The surface this binder covers is a stretch of β-strands and neighbouring loops on an (S)-ureidoglycine aminohydrolase cupin domain-containing protein from Actinomycetes. It mixes nonpolar and aromatic side chains with threonines and acidic groups.

Target sequence: MAIVLHRADRAELGAFAPKPTSTTEGQQEALRTVWTSPEGAEAGVWEATPGRFAATREGYHEVCQILSGRATVTPTGGEPVEIGPGDTLVTPAGWTGVWEVHETLRKTYLTIDLPSAPSGS

The starting design is a helical minibinder of 67 residues: SAAGNRFKRLMKIAKDAGNDELLEELEEIYEALEGADSAEIKAAVLAKYESASEEDKEILIKFFEMF

Predicted structure:
């Protein structure tokens, strides 16, 4: 079975709400999950208004495609990277950093949980 | 329950922190949100966060760091 979200760049998401990790007054975010798997994957669409916030990826990877907007993403201890429409961003498991959204940014994302450790043998 | 993977990660964080009371409350939310979409799950966690003690907020904020 295939699952389709038509026009992910314009589809309505869930309600916008304050982003608790933001250091910018009034920054809002919204999320719409498209698919989850029993194996620990999730695909969806996320949007945030301008502002600055910390982000982490403890125990999972995120691969995302930027549909609209602009941001600077600064890995902890690393160099800032500019992202915008058409870019693919990967934040691997263990990543921490700061996002600075300059223009309301919408992305699709796929998160992938790290696999359970295999049985010793 | 079809609660999102992010919520399950939040419960693990609470368990690893030894905050058994918060973990029990999150488990109740998890059961109540069977079949909910991610916006409903996020709204429930936000409501919990806004009313939480400072100790519980230190754990609950980790959910929002996942976005």
């Amino acid at each position: 079975m295939a699952i389709v979200l038509h026009r992910a760049d314009r589809a309505e998401l869930g309600a916008f709400a304050p982003k608790p990790t933001s250091t910018t007054e009034g920054q809002q975010e919204a999320l719409r999950t498209v698919w989850t798997s029993p194996e620990g994957a999730e695909a969806g669409v996320w949007e945030a208004t301008p502002g600055r916030f910390a982000a982490t990826r403890e125990g999972y990877h995120e691969v995302c495609q930027i549909l609209s907007g602009r941001a600077t993403v600064t890995p902890t201890g690393g160099e800032p990277v500019e992202i915008g429409p058409g870019d693919t961003l990967v934040t691997p498991a263990g990543w921490t950093g700061v996002w600075e959204v300059h223009e309301t940014l919408r992305k699709t994302y796929l998160t992938i949980d790290l696999p359970s450790a295999p049985s010793g043998s | 329950s079809a609660a999102g993977n992010r919520f399950k990660r939040l419960m693990k964080i609470a368990k690893d922190a030894g905050n058994d009371e918060l973990l029990e409350e999150l488990e109740e939310i998890y059961e109540a949100l069977e079949g909910a979409d991610s916006a409903e799950i996020k709204a429930a966690v936000l409501a919990k966060y806004e009313s939480a003690s400072e100790e519980d907020k230190e754990i609950l904020i980790k959910f929002f760091e996942m976005f």

Every verdict on binding here comes from assessing modelled interfaces, so structures and outcomes alike are computed rather than measured. Each round mutates the reference, meaning the best design so far, and is compared with it. Target residues are marked as such; all others belong to the binder.

## Round 1: Both ends

Problem: What does p.Ala2Asn/p.Arg6Asn/p.Phe67Trp do to the starting design?

Solution: It is expected to enhance affinity, and the variant becomes the reference. In helix 1, Asn2 reaches target Tyr60 and Thr111, where alanine had no stable contact, while Asn6 gives up a salt bridge to target Glu42. Terminal Trp67 keeps phenylalanine's contact with target Leu31 but not with target Trp46. Asp37 and Ala39 also gain contacts. No single mutation can take the credit.

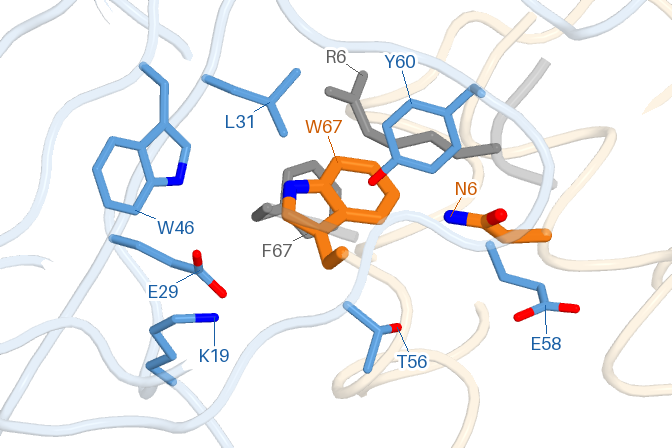
p.Phe67Trp and p.Arg6Asn, with old side chains in gray, new ones in orange, and target residues including Leu31, Trp46 and Tyr60 in blue. These views use one predicted model apiece and draw its polar contacts as dashes; the description keeps to bonds found in a majority of the models.

## Round 2: Paired tyrosines

Problem: How does p.Glu65Tyr/p.Trp67Tyr fare at the C-terminal end?

Solution: The variant is a far poorer predicted binder. In the reference, Glu65 in helix 4 hydrogen-bonds to target Thr56, and Trp67 rests against target Leu31. The variant cannot be placed reliably, so its contacts are unknown and either tyrosine could be responsible.

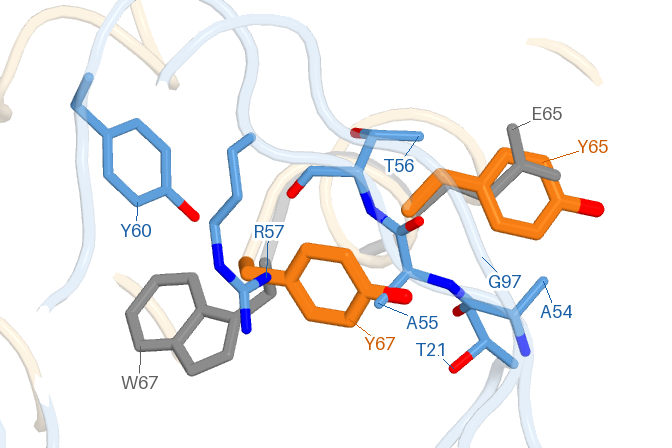
p.Trp67Tyr and p.Glu65Tyr, laid onto the earlier design's pose, with target Thr21, Thr56 and Tyr60.

## Round 3: Position 65

Problem: What follows from p.Glu65Leu alone?

Solution: It is expected to reduce affinity greatly, and is not kept. Leucine removes a charge but could still make glutamate's main-chain hydrogen bond to target Thr56. With no dependable placement for the variant, contacts cannot explain the drop.

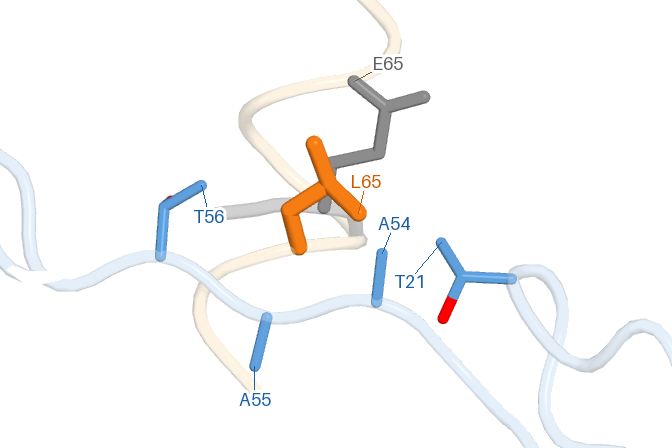
p.Glu65Leu with target Thr21, Ala54, Ala55 and Thr56.

## Round 4: Position 62

Problem: What is the effect of p.Lys62His in helix 4?

Solution: The modelled interface improves, and His62 joins the reference. Neither lysine nor histidine holds a contact with the target, so the effect is presumably indirect. Elsewhere, Ser1 now meets target Tyr60 and forms backbone hydrogen bonds with target Thr111 and Asp113, while Asn2 leaves target Tyr60.

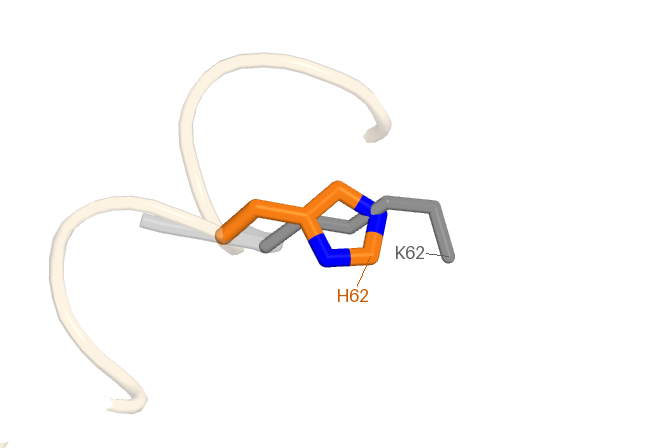
p.Lys62His, with no target residue near enough to draw.

## Round 5: Helices 2 and 3

Problem: How does p.Glu21Asp/p.Ser51Gly compare with the reference?

Solution: Predicted binding is about the same, and the reference stands. Positions 21 and 51 have no lasting target contact before or after, which probably explains why shorter side chains are tolerated.

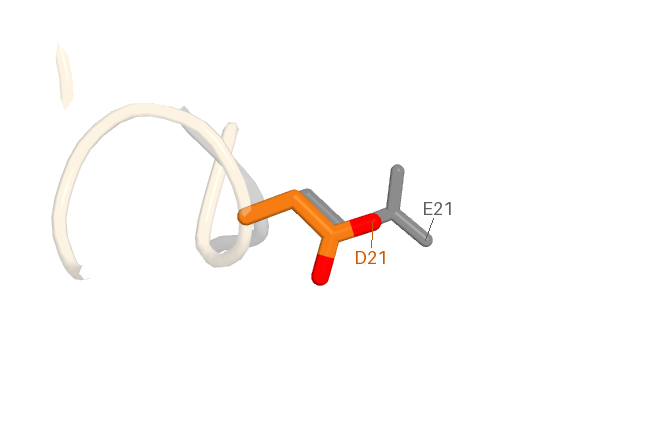
p.Glu21Asp, with no target residue within drawing range.

## Round 6: Helices 3 and 4

Problem: What happens with p.Glu50Val/p.Phe64Val/p.Glu65His?

Solution: This variant is expected to be a much weaker binder and is dropped. In the reference, Glu50 grazes target Pro18, Phe64 lies against target Pro20, and Glu65 bonds to target Thr56. The new arrangement is uncertain. Valine may cover proline less well than an aromatic ring does, but the mutations are not separated here.

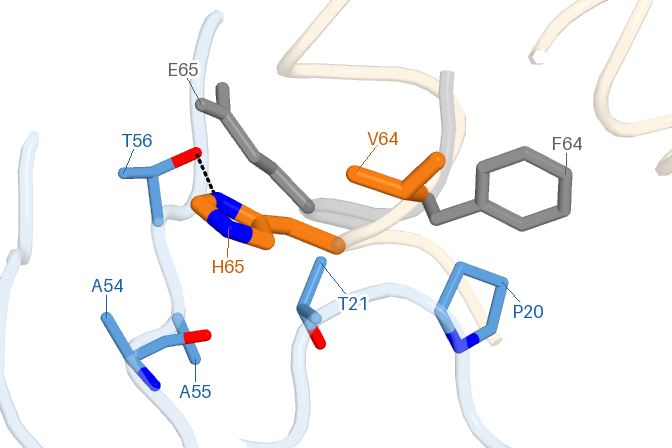
p.Glu65His and p.Phe64Val with target Pro20, Thr21 and Thr56.

## Round 7: Positions 2 and 67

Problem: Where does p.Asn2Leu/p.Trp67Pro take the design?

Solution: The modelled interface deteriorates sharply, leaving the reference unchanged. Where Asn2 leaned on target Glu42, Leu2 makes a backbone hydrogen bond to it and touches target Tyr60. Ser1 loses the contacts gained in round 4. Pro67 meets target Tyr109 instead of target Leu31 and Trp46, and uncovering that nonpolar patch plausibly contributes.

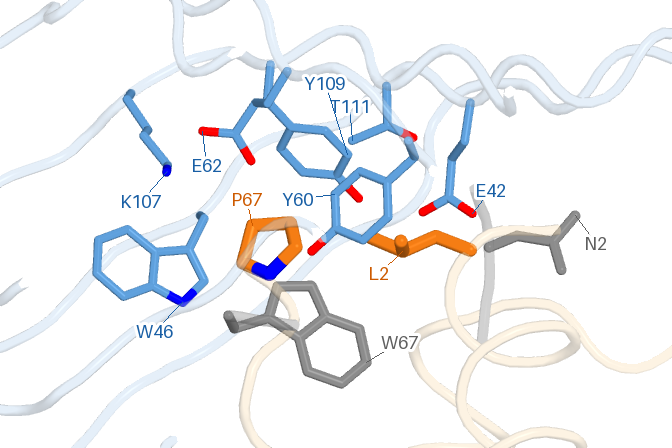
p.Trp67Pro and p.Asn2Leu with target Glu42, Trp46, Tyr60 and Tyr109.

## Round 8: The termini and helix 2

Problem: What does p.Ser1Gln/p.Ile29Arg/p.Trp67Gln bring?

Solution: The variant is predicted to bind far more weakly and is set aside. It finds no trustworthy position on the target. Previously, Ser1 hydrogen-bonded to target Gly40, Thr111 and Asp113, and Trp67 covered target Leu31 and Trp46, a job that polar glutamine may do poorly. Ile29 had no regular target contact, though arginine there could disturb the binder's fold.

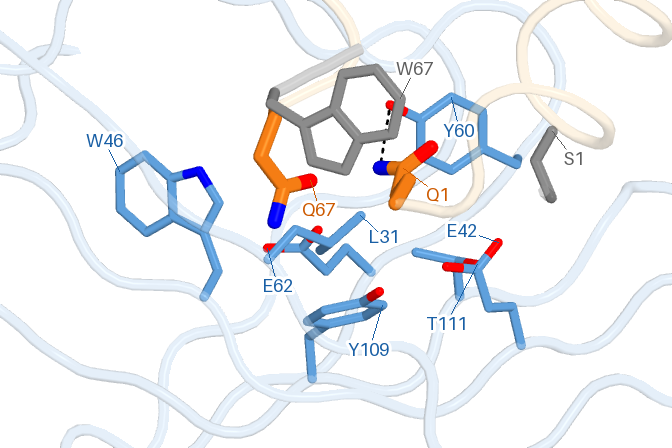
p.Trp67Gln and p.Ser1Gln with target Leu31, Trp46, Tyr60 and Thr111.

## Round 9: Helices 1 and 3

Problem: How does the design respond to p.Ser1Val/p.Asn5Ser/p.Leu46Phe?

Solution: It is a poorer predicted binder, so the reference stays. Val1 preserves serine's contacts, and Phe46 adds target Pro18 to leucine's contact with target Pro20. Ser5, however, loses asparagine's hydrogen bond to target Asp113, perhaps because it is too short. Arg9 and Met66 also lose packing against target Glu58 and Tyr60, respectively. These losses may outweigh the gains.

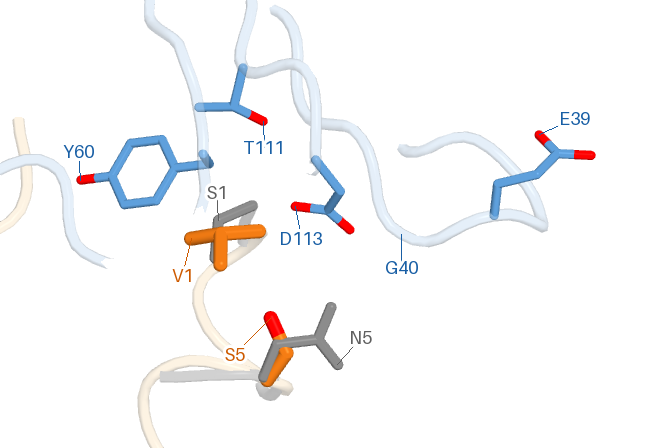
p.Ser1Val and p.Asn5Ser with target Gly40, Tyr60, Thr111 and Asp113.

## Round 10: Position 38

Problem: What comes of p.Ser38Asn in helix 3?

Solution: The mutation is expected to reduce affinity steeply and is not adopted. Asn38 retains serine's hydrogen bond to target Glu42 and also presses against that residue, while Ser1 parts from target Tyr60, Thr111 and Asp113. The larger side chain may crowd this site, although the contacts alone do not account for so large a drop.

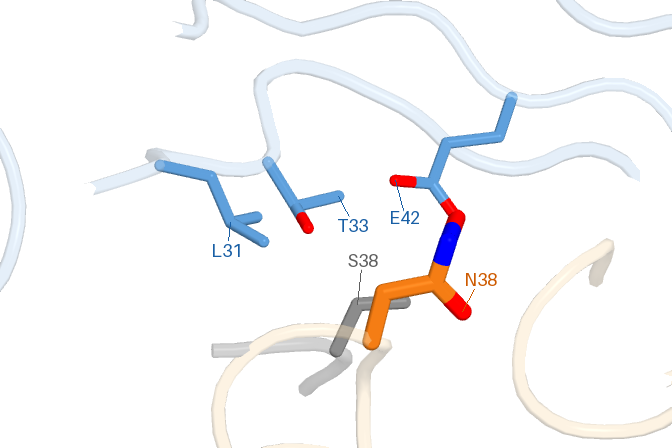
p.Ser38Asn with target Leu31, Thr33 and Glu42.

## Round 11: Positions 2 and 49

Problem: What is the result of p.Asn2Tyr/p.Tyr49Thr?

Solution: A much poorer predicted binder results, and the reference holds. Asn2 had contacted target Glu42, and Tyr49 in helix 3 had rested on target Pro20. The variant's placement is unresolved. Added bulk at position 2, the missing ring at position 49, or both could be the cause.

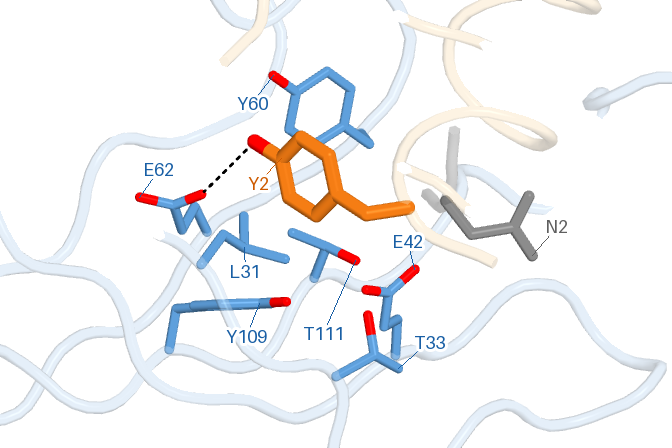
p.Asn2Tyr with target Glu42, Tyr60 and Thr111.

## Round 12: Position 21

Problem: What does p.Glu21Asp do by itself?

Solution: Expected affinity is essentially unchanged, and the reference keeps Glu21. As in round 5, neither acid engages the target from helix 2, and the swap preserves the charge.

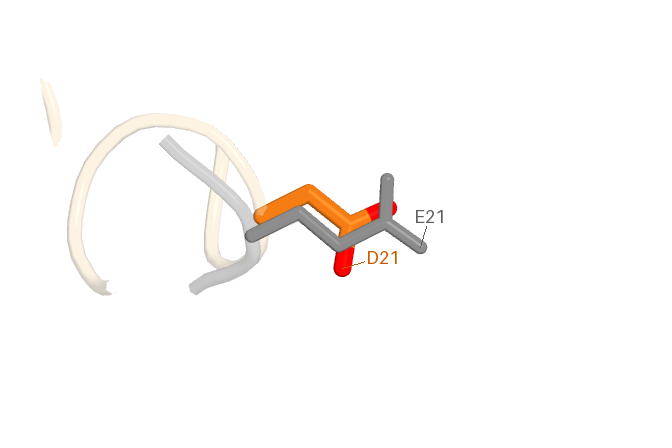
p.Glu21Asp, with no target residue close enough to show.

## Round 13: Position 2

Problem: How does p.Asn2His turn out?

Solution: The variant is predicted to bind more weakly, so Asn2 remains. His2 keeps the contact with target Glu42, adds target Tyr60 and Thr111, and hydrogen-bonds to target Asp113. Ser1 loses those latter partners, suggesting that the ring displaces the N-terminus. A better-connected side chain need not make a better modelled interface.

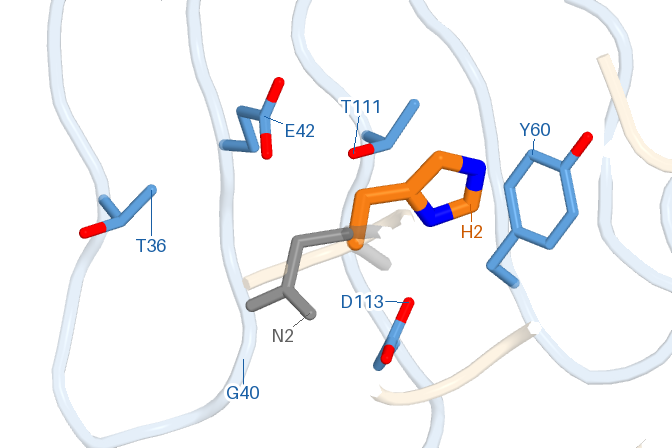
p.Asn2His with target Glu42, Tyr60, Thr111 and Asp113.

## Round 14: Helices 1 and 4

Problem: What should we expect from p.Arg9Met/p.Ile61Asn/p.Glu65Lys?

Solution: The modelled interface deteriorates greatly, and nothing is carried forward. Met9 still touches target Glu58 but cannot form arginine's salt bridge. Polar Asn61 only brushes target Pro20 and Thr21, where isoleucine sat closely. Lys65 keeps the main-chain bond to target Thr56 and reaches target Thr21, while Ser1 loses contacts. Lost charge pairing and nonpolar packing are plausible causes, but neither is isolated.

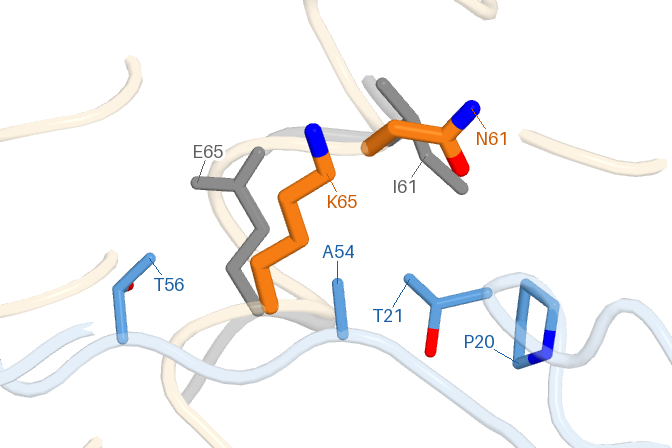
p.Glu65Lys and p.Ile61Asn with target Pro20, Thr21, Ala54 and Thr56.

## Round 15: Positions 60 and 65

Problem: How does p.Leu60Met/p.Glu65Leu fare in helix 4?

Solution: The variant is predicted to bind more tightly and becomes the reference. Leu65 retains the main-chain bond and packing with target Thr56 and adds target Thr21 and Ala54, whose methyl groups can accommodate a nonpolar neighbour. Position 60 has no persistent target contact in either form. Asn2 takes over target Tyr60 and Thr111 from Ser1, so losing those Ser1 contacts is not always costly.

Yet p.Glu65Leu alone was expected to reduce affinity greatly in round 3, before His62 and Met60 were present. Its effect seems to depend on the surrounding helix, in a way the contacts do not explain.

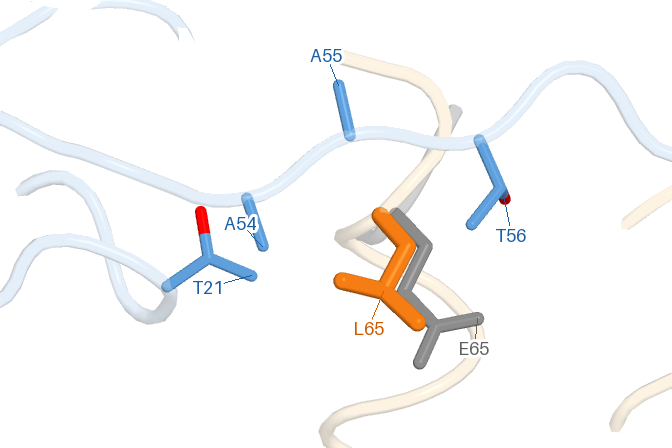
p.Glu65Leu beside target Thr21, Ala54, Ala55 and Thr56.

## Round 16: The termini and helix 3

Problem: What follows from p.Ser1Gln/p.Ser38Ile/p.Trp67Thr?

Solution: The design is expected to be a far weaker binder, and the reference is retained. Ser1 was only lightly engaged, but Ser38 hydrogen-bonded to target Thr33 and Glu42, and Trp67 covered target Leu31 and Trp46. No reliable complex emerges for the variant. Isoleucine lacks serine's hydroxyl and threonine lacks tryptophan's broad ring, and either loss could matter.

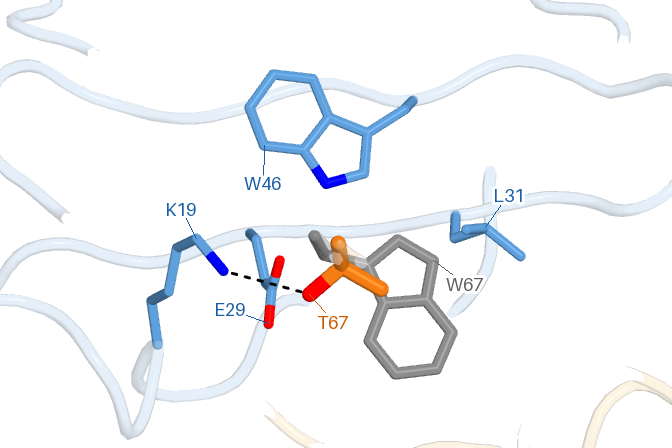
p.Trp67Thr with target Lys19, Glu29, Leu31 and Trp46.

## Round 17: Position 64

Problem: What is the effect of p.Phe64Ile in helix 4?

Solution: It is expected to reduce affinity severely, so Phe64 stays. Phenylalanine lay against target Pro20, whereas the isoleucine variant cannot be positioned with any certainty. Together with the valine in round 6, this suggests that a branched nonpolar side chain is no substitute for a flat ring against proline.

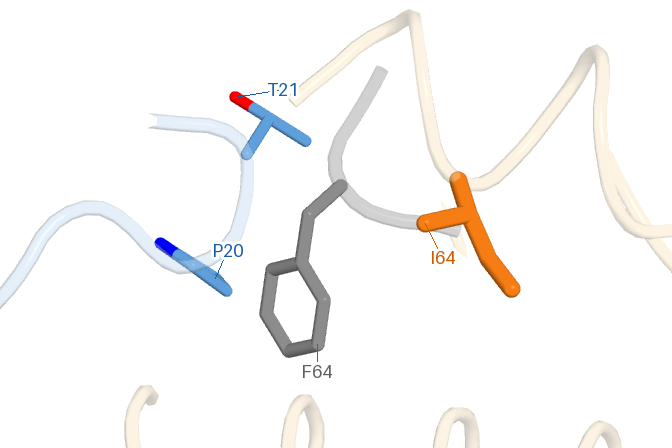
p.Phe64Ile with target Pro20 and Thr21.

## What the predictions favor

The best design comes from round 15 and carries p.Ala2Asn/p.Arg6Asn/p.Leu60Met/p.Lys62His/p.Glu65Leu/p.Phe67Trp. It is a far better predicted binder than the start, with a confidently modelled interface.

Final sequence: SNAGNNFKRLMKIAKDAGNDELLEELEEIYEALEGADSAEIKAAVLAKYESASEEDKEIMIHFFLMW

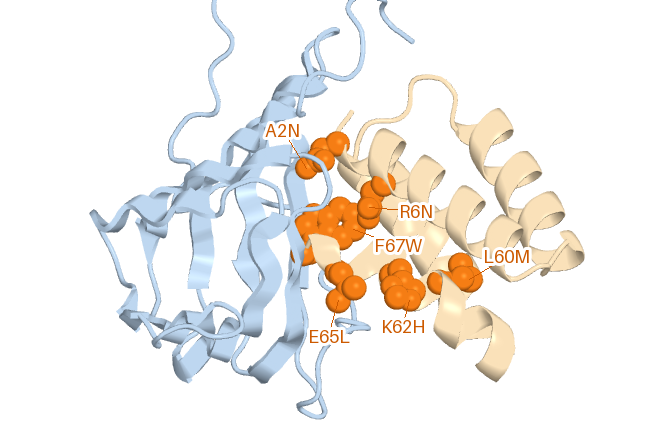
The whole final complex, with the target in pale blue, the binder in pale orange, and side chains that differ from the start as orange spheres.

The predictions favor a nonpolar cluster around target Pro20, made of Leu46, Tyr49, Ile61 and Phe64, with the clearest evidence for an aromatic ring at position 64. They also favor a large aromatic at position 67, over target Leu31 and Trp46. Every variant replacing Trp67 was a far poorer predicted binder, even the one with tyrosine, though all carried other mutations. Position 65 supplies a main-chain bond to target Thr56, and leucine is favored there only in the design that also has Met60 and His62.

Around these contacts, the favored side chains are polar. Compact Asn2, Asn5 and Ser38 hydrogen-bond to target Thr111, Asp113 and Glu42, respectively, while basic Arg9 and Lys42 meet target Glu58 and Glu29. Of these, only positions 2 and 38 were varied alone.

The predictions argue against enlarging Asn2 or Ser38, removing the rings at positions 64 and 67, and assuming that an extra contact will help or that a mutation will act alike in every sequence.